# Reshaping a minibinder against a Falkowbacteria endonuclease

The surface covered by this minibinder consisted mainly of a helix and a neighbouring strand on an endonuclease from Candidatus Falkowbacteria. The 63-residue binder laid its first helix against the target's helix and paired its third strand with the target's strand. All structures and binding effects described here were computed, and none should be taken as a laboratory measurement.

Target sequence, possibly one domain of the protein: MTERQNLGQRGEMLAKKYLQKNNYKIIATNYRIKRQEIDIIAKYKAKIIFVEVKTRVISVASQEENPLTARQTNNLKLAALSYCHENKISLETVQLDLIIILADTKKNLAELKHYRDIF

Starting binder: MVTEEDVRELAELLVRAFFRLGEGDDLDYEFMALEDDENVYVVLVRVPGYDRPVAVRLRLEPR

Here is the predicted structure of the unmutated complex.
Amino acid sequence: MTERQNLGQRGEMLAKKYLQKNNYKIIATNYRIKRQEIDIIAKYKAKIIFVEVKTRVISVASQEENPLTARQTNNLKLAALSYCHENKISLETVQLDLIIILADTKKNLAELKHYRDIF
Amino acid sequence: MVTEEDVRELAELLVRAFFRLGEGDDLDYEFMALEDDENVYVVLVRVPGYDRPVAVRLRLEPR
């Protein structure tokens, strides 16, 4: 397991705990469907929430933060559609979220941001 | 609902996940507040081996 993969798994575990403490019910993590992967699937009230988790290390040669690219957004949408089709879930109850976890060990800064309904 | 205990626990998890800790190190929480920017909690965590506390921000997107 690479350091990047290890950091991503740690970020997903933190996002899961965060969602649980905010009264989300976790349905699945690292869910594979067809050629896509969904980081977290959760239920909140009457909605099924598909969550992408991004873990970033801020570097000296820093680049602008992009919460999601068009490709990443499209992949998440395709995975959500596939999940709903296979589980007979109405698309009206679907929501896509993004959780960004940032750590900067040089500046002693860390942050968790939860963007809801990012369509 | 997010309580202060929940915020502290999340901050600890974040620090343990992404900051280097010595074996058996304990974390000490110096400060916790809700910022004027709604739904943002700031926790200052004293981490052994670092010369300043780690500032952890837990930010919720406004509804």

Each variant was compared with the parent sequence, meaning the best design up to that point.

## The first helix and the binder's tail

F18M/E61K was predicted to impair binding severely. Binder Phe18, on the first helix, had rested among target Leu7, Arg10, Thr55, Ile101 and Ala103. Glu61, in the tail, had made backbone hydrogen bonds with target His114 and Arg116. The variant could not be placed reliably, so its contacts were unknown.

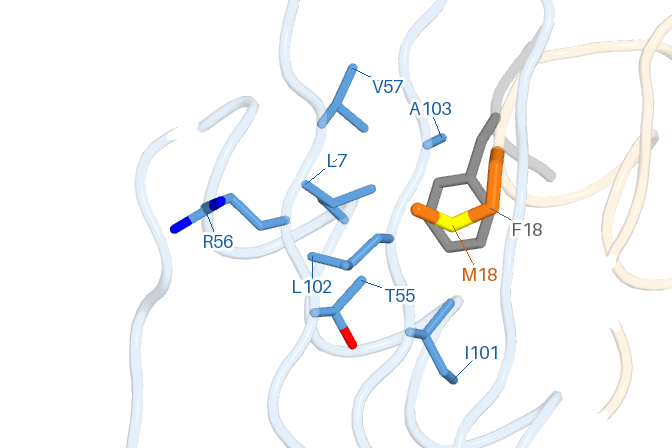
F18M near target Leu7, Thr55, Ile101 and Ala103, with the old side chain gray, the new one orange and target residues blue. These views use one predicted model apiece and draw its polar contacts as dashes; the discussion ignores those that don't recur across predictions.

F18M alone also scored below the parent sequence, though less drastically. Met18 left the phenylalanine's site and touched target Thr105 instead. A flat, rigid ring probably suited that largely nonpolar patch better than a flexible chain.

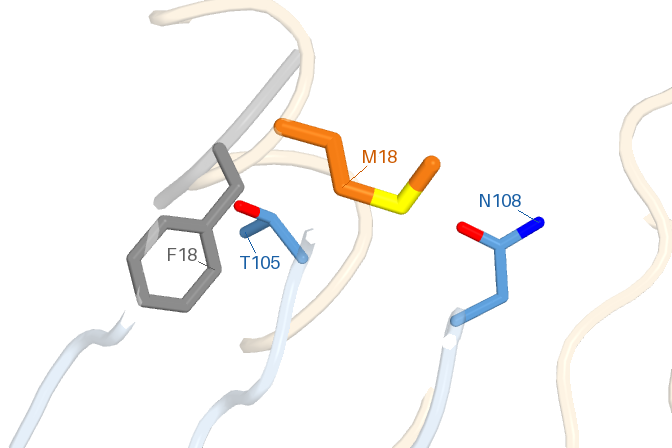
F18M beside target Thr105 and Asn108, with the old binder laid onto the new pose.

L13R/R63I scored far below the parent sequence. Binder Leu13 had lain against target Leu14 and Lys17, while the terminal Arg63 sat near the like-charged target Arg116. Placing arginine beside Lys17 may have created a new repulsion, but no dependable complex emerged and the mutations were not separated.

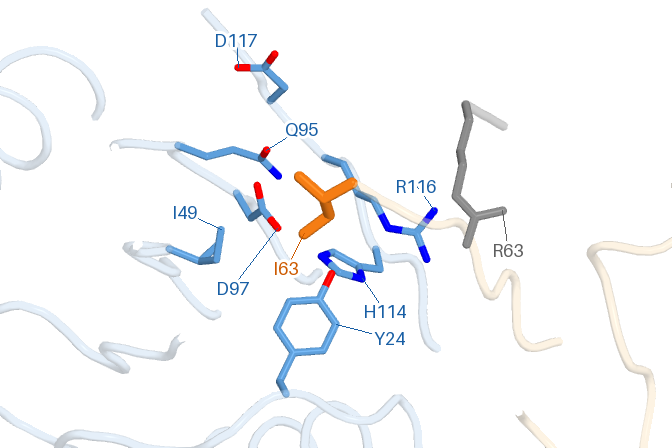
R63I near target His114, Arg116 and Asp117, with the variant laid onto the earlier design's pose.

L10M left predicted binding about unchanged. Binder Leu10 had touched Lys17, Tyr18 and Lys21 on the target helix. Methionine, similar in size and also nonpolar, kept Tyr18 and Lys21. It was not carried forward.

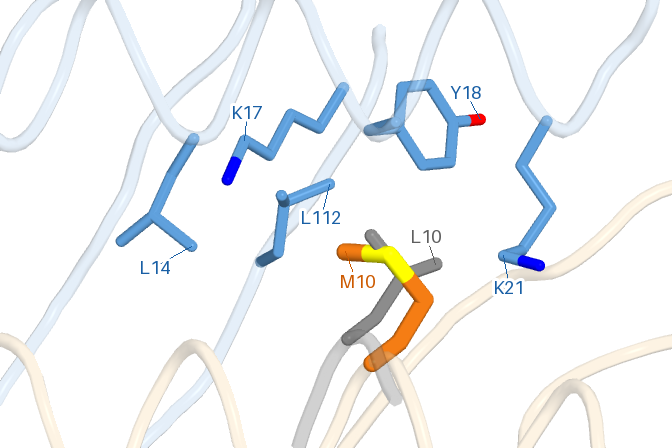
L10M beside target Lys17, Tyr18 and Lys21.

For F18M/R63I, the prediction was a large loss of binding. The variant gave up the Phe18 ring and the positive charge near target Arg116, and its position on the target was uncertain. Removing that apparent repulsion did not compensate for F18M.

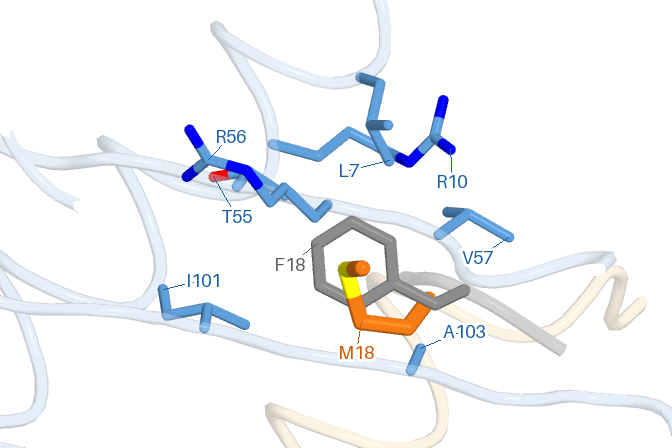
F18M near target Leu7, Arg10, Ile101 and Ala103.

A17G scored level with the parent sequence and was not kept. Glycine lost the alanine's side-chain contact with target Arg10 but preserved the backbone hydrogen bond to it, suggesting that the methyl group contributed little.

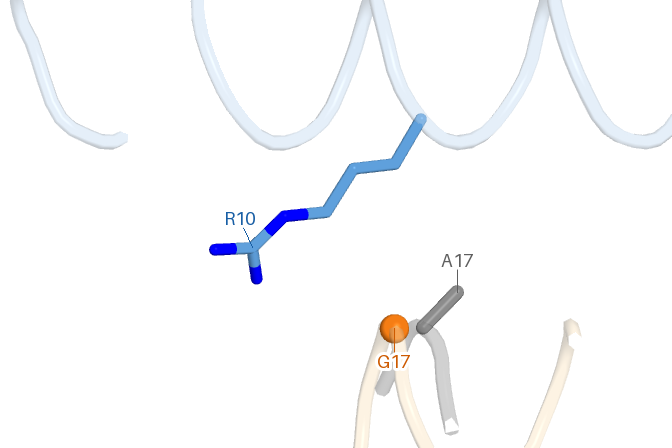
A17G beside target Arg10.

L10A was predicted to improve binding and became the parent sequence. Unlike the leucine, Ala10 made no consistent contact with the target. Binder Leu13 now reached target Tyr18 and Lys21, and binder Leu14 reached target Glu111, while the salt bridges from binder Asp6 and Glu9 to target Lys21 disappeared. A small, helix-favoring residue may have let the helices settle together differently, which would fit the lack of gain from the bulkier methionine.

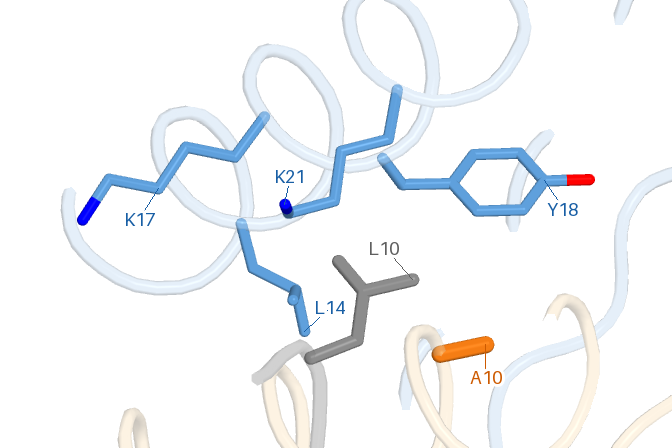
L10A facing target Leu14, Lys17, Tyr18 and Lys21.

## The paired strand and the helix beside it

A55I/L58I scored far below the new parent sequence. Both positions lay on the binder's third strand, where Ala55 had made backbone hydrogen bonds with target Asn108 and Ala110, and Leu58 had leaned against target Leu112. The model found no trustworthy arrangement for the variant.

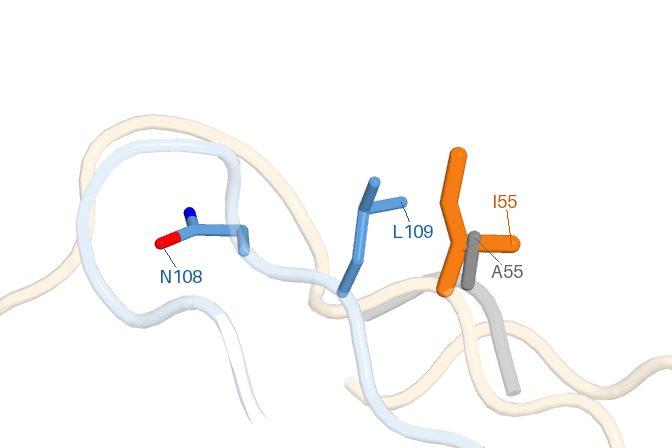
A55I beside target Asn108 and Leu109.

L58I by itself was likewise predicted to impair binding sharply, again without a settled pose. It was therefore sufficient to account for the preceding loss. Isoleucine branches closer to the backbone than leucine, and that shape may have fitted less well beside target Leu112 or within the binder.

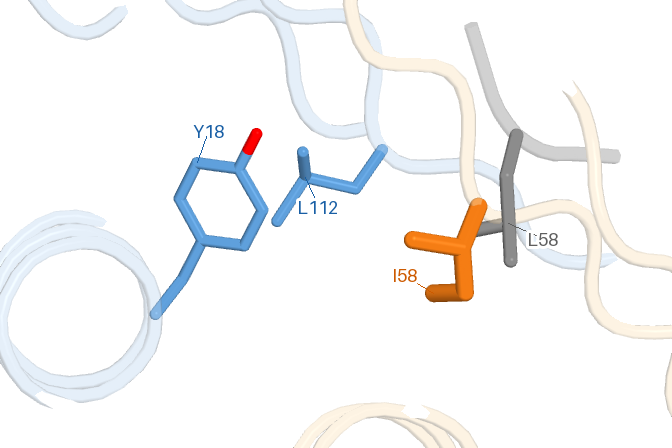
L58I near target Tyr18 and Leu112.

L14V/A55I scored above the parent sequence and replaced it. Binder Leu14 had touched target Leu14, Ala110 and Glu111, and the smaller valine kept the first while trading the others for Leu112. Ile55 preserved the strand's backbone bonds and added contact with target Leu109, although binder Ala17 lost its hydrogen bond to target Arg10. Isoleucine suits strands and offered a plausible nonpolar partner for Leu109, but neither mutation was tested alone, so the credit belonged to the pair.

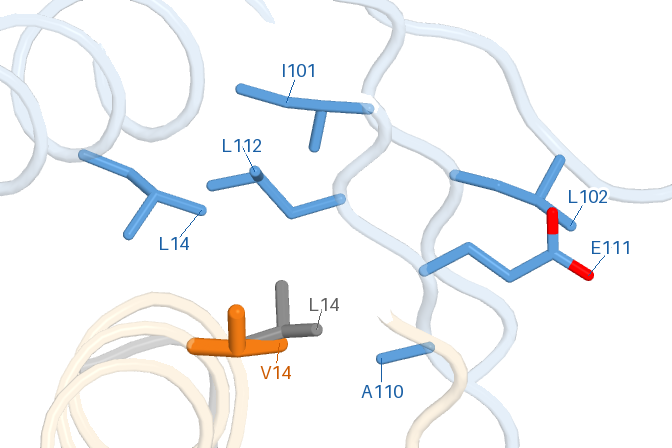
L14V among target Leu14, Ala110, Glu111 and Leu112.

F18M/L58I was predicted to impair binding greatly. In this parent, Phe18 met target Leu7, Arg10, Leu14, Ile101 and Ala103, while Leu58 only grazed target Leu112. The variant yielded no credible complex, in keeping with the losses each mutation had caused separately.

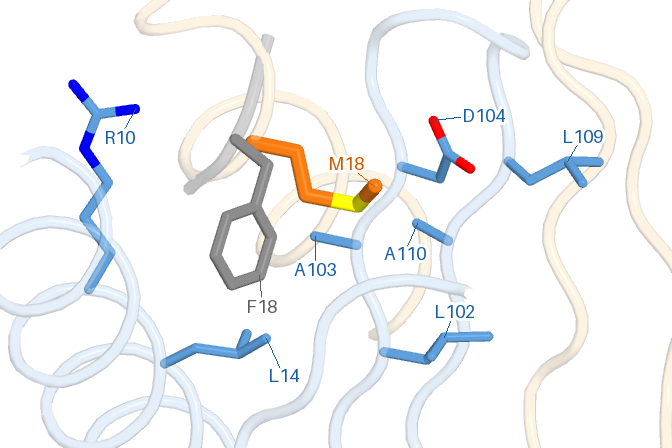
F18M near target Arg10, Leu14 and Ala103, with the variant laid onto the earlier design's pose.

## The rim of the interface and the end of the strand

With D6Q, binding was predicted to improve, and the variant became the parent sequence. Asp6, early in the binder helix, no longer had a regular partner, and glutamine only brushed target Asn22. Binder Glu9 regained contact with target Lys21, and Glu61 gained one with target His114. These small shifts did not clearly explain the gain, though glutamine generally suits helices better than aspartate.

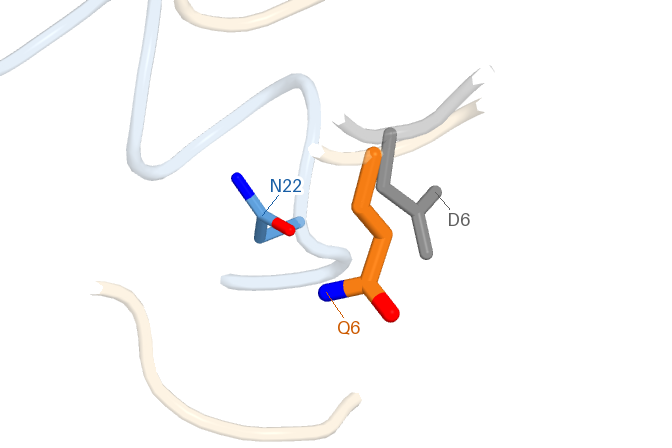
D6Q near target Asn22.

L60D scored far below this parent. Binder Leu60, just past the strand, had covered target Tyr18. Aspartate instead formed a salt bridge with target Arg116, and binder Leu13 also lost contact with Tyr18. The charge pair apparently could not repay the loss of nonpolar cover over the ring.

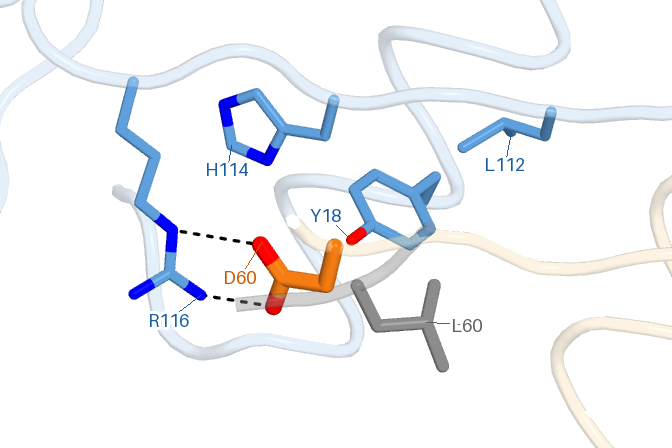
L60D among target Tyr18, Leu112, His114 and Arg116.

F18M/E61K, applied to the current parent, was predicted to impair binding. This time Met18 retained the phenylalanine's partners. Lys61 lost the glutamate's contact with target His114 and stayed beside target Arg116, while binder Pro62 lost its backbone bond to that arginine. Like-charge repulsion and a looser fit without the ring were both plausible causes.

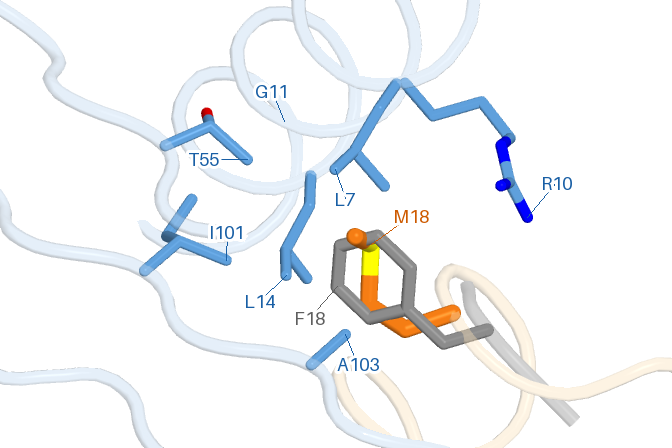
F18M among target Leu7, Arg10, Leu14, Ile101 and Ala103.

E9D/L58I scored below the parent sequence. The shorter Asp9 still touched target Lys21, and Ile58 sat more firmly against target Leu112 than leucine had. However, binder Ala17 and Phe18 both lost target Leu14, even as other helix contacts appeared. The contacts gave no clear explanation, although every variant carrying L58I had scored below its parent.

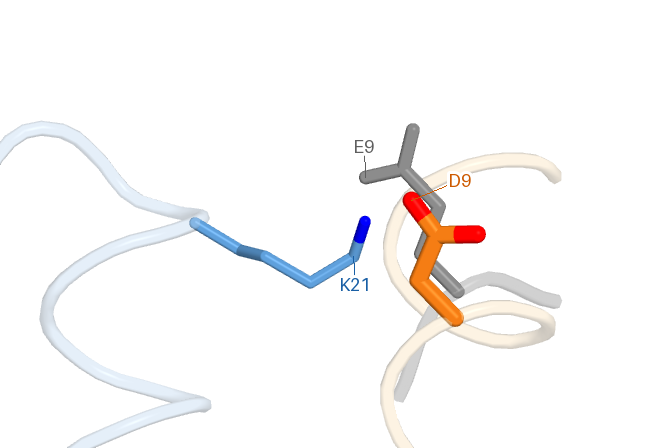
E9D beside target Lys21.

R59T/L60D was predicted to impair binding heavily. Thr59 maintained the strand's backbone bonds to target Leu112 and His114, but lost the arginine's contact with Tyr115 and its side-chain bond to the His114 backbone. Asp60 again exchanged target Tyr18 for a salt bridge with Arg116. Because L60D alone had caused a large loss, the effect of R59T remained unresolved.

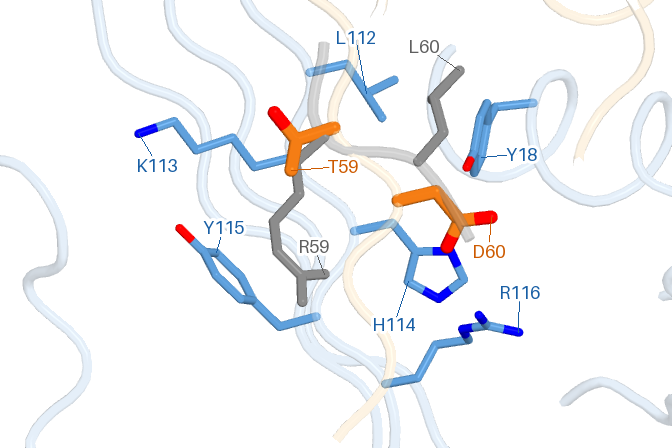
R59T/L60D near target Tyr18, Lys113, His114, Tyr115 and Arg116.

## What the target surface favored

The best design carried D6Q/L10A/L14V/A55I. It scored far above the starting binder, and its interface was predicted with confidence.

Final binder: MVTEEQVREAAELVVRAFFRLGEGDDLDYEFMALEDDENVYVVLVRVPGYDRPVIVRLRLEPR

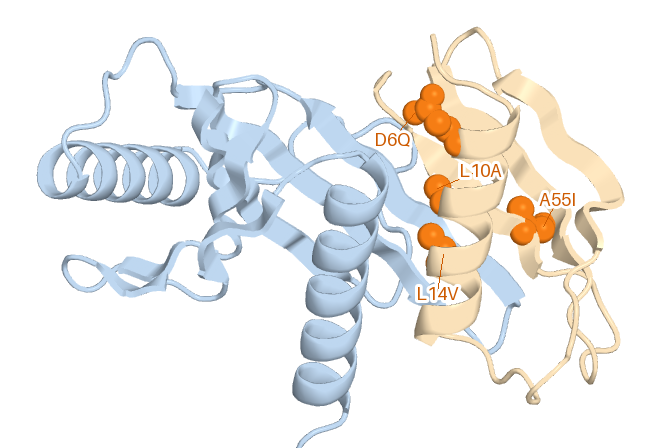
The final complex, with the target pale blue, the binder pale orange and side chains that differ from the start shown as orange spheres.

The predictions favored an interface built on strand pairing, with binder Ile55, Arg57 and Arg59 making backbone hydrogen bonds to target Asn108, Ala110, Leu112 and His114. Arg57 also formed a salt bridge with target Glu111, though it was never varied.

Around that strand, they favored nonpolar side chains of particular shapes: the Phe18 ring against target Leu7, Ile101 and Ala103, Leu60 over target Tyr18, and leucine rather than isoleucine at binder position 58. The binder helix did best with a small residue at position 10 and glutamine at 6, while Val14 and Ile55 were supported as a pair.

The changes to avoid, by these predictions, were F18M, L58I and above all trading the cover on target Tyr18 for a salt bridge through L60D. Positive charges at binder positions 13 and 61, near target Lys17 and Arg116, were also suspect, but appeared only alongside other mutations.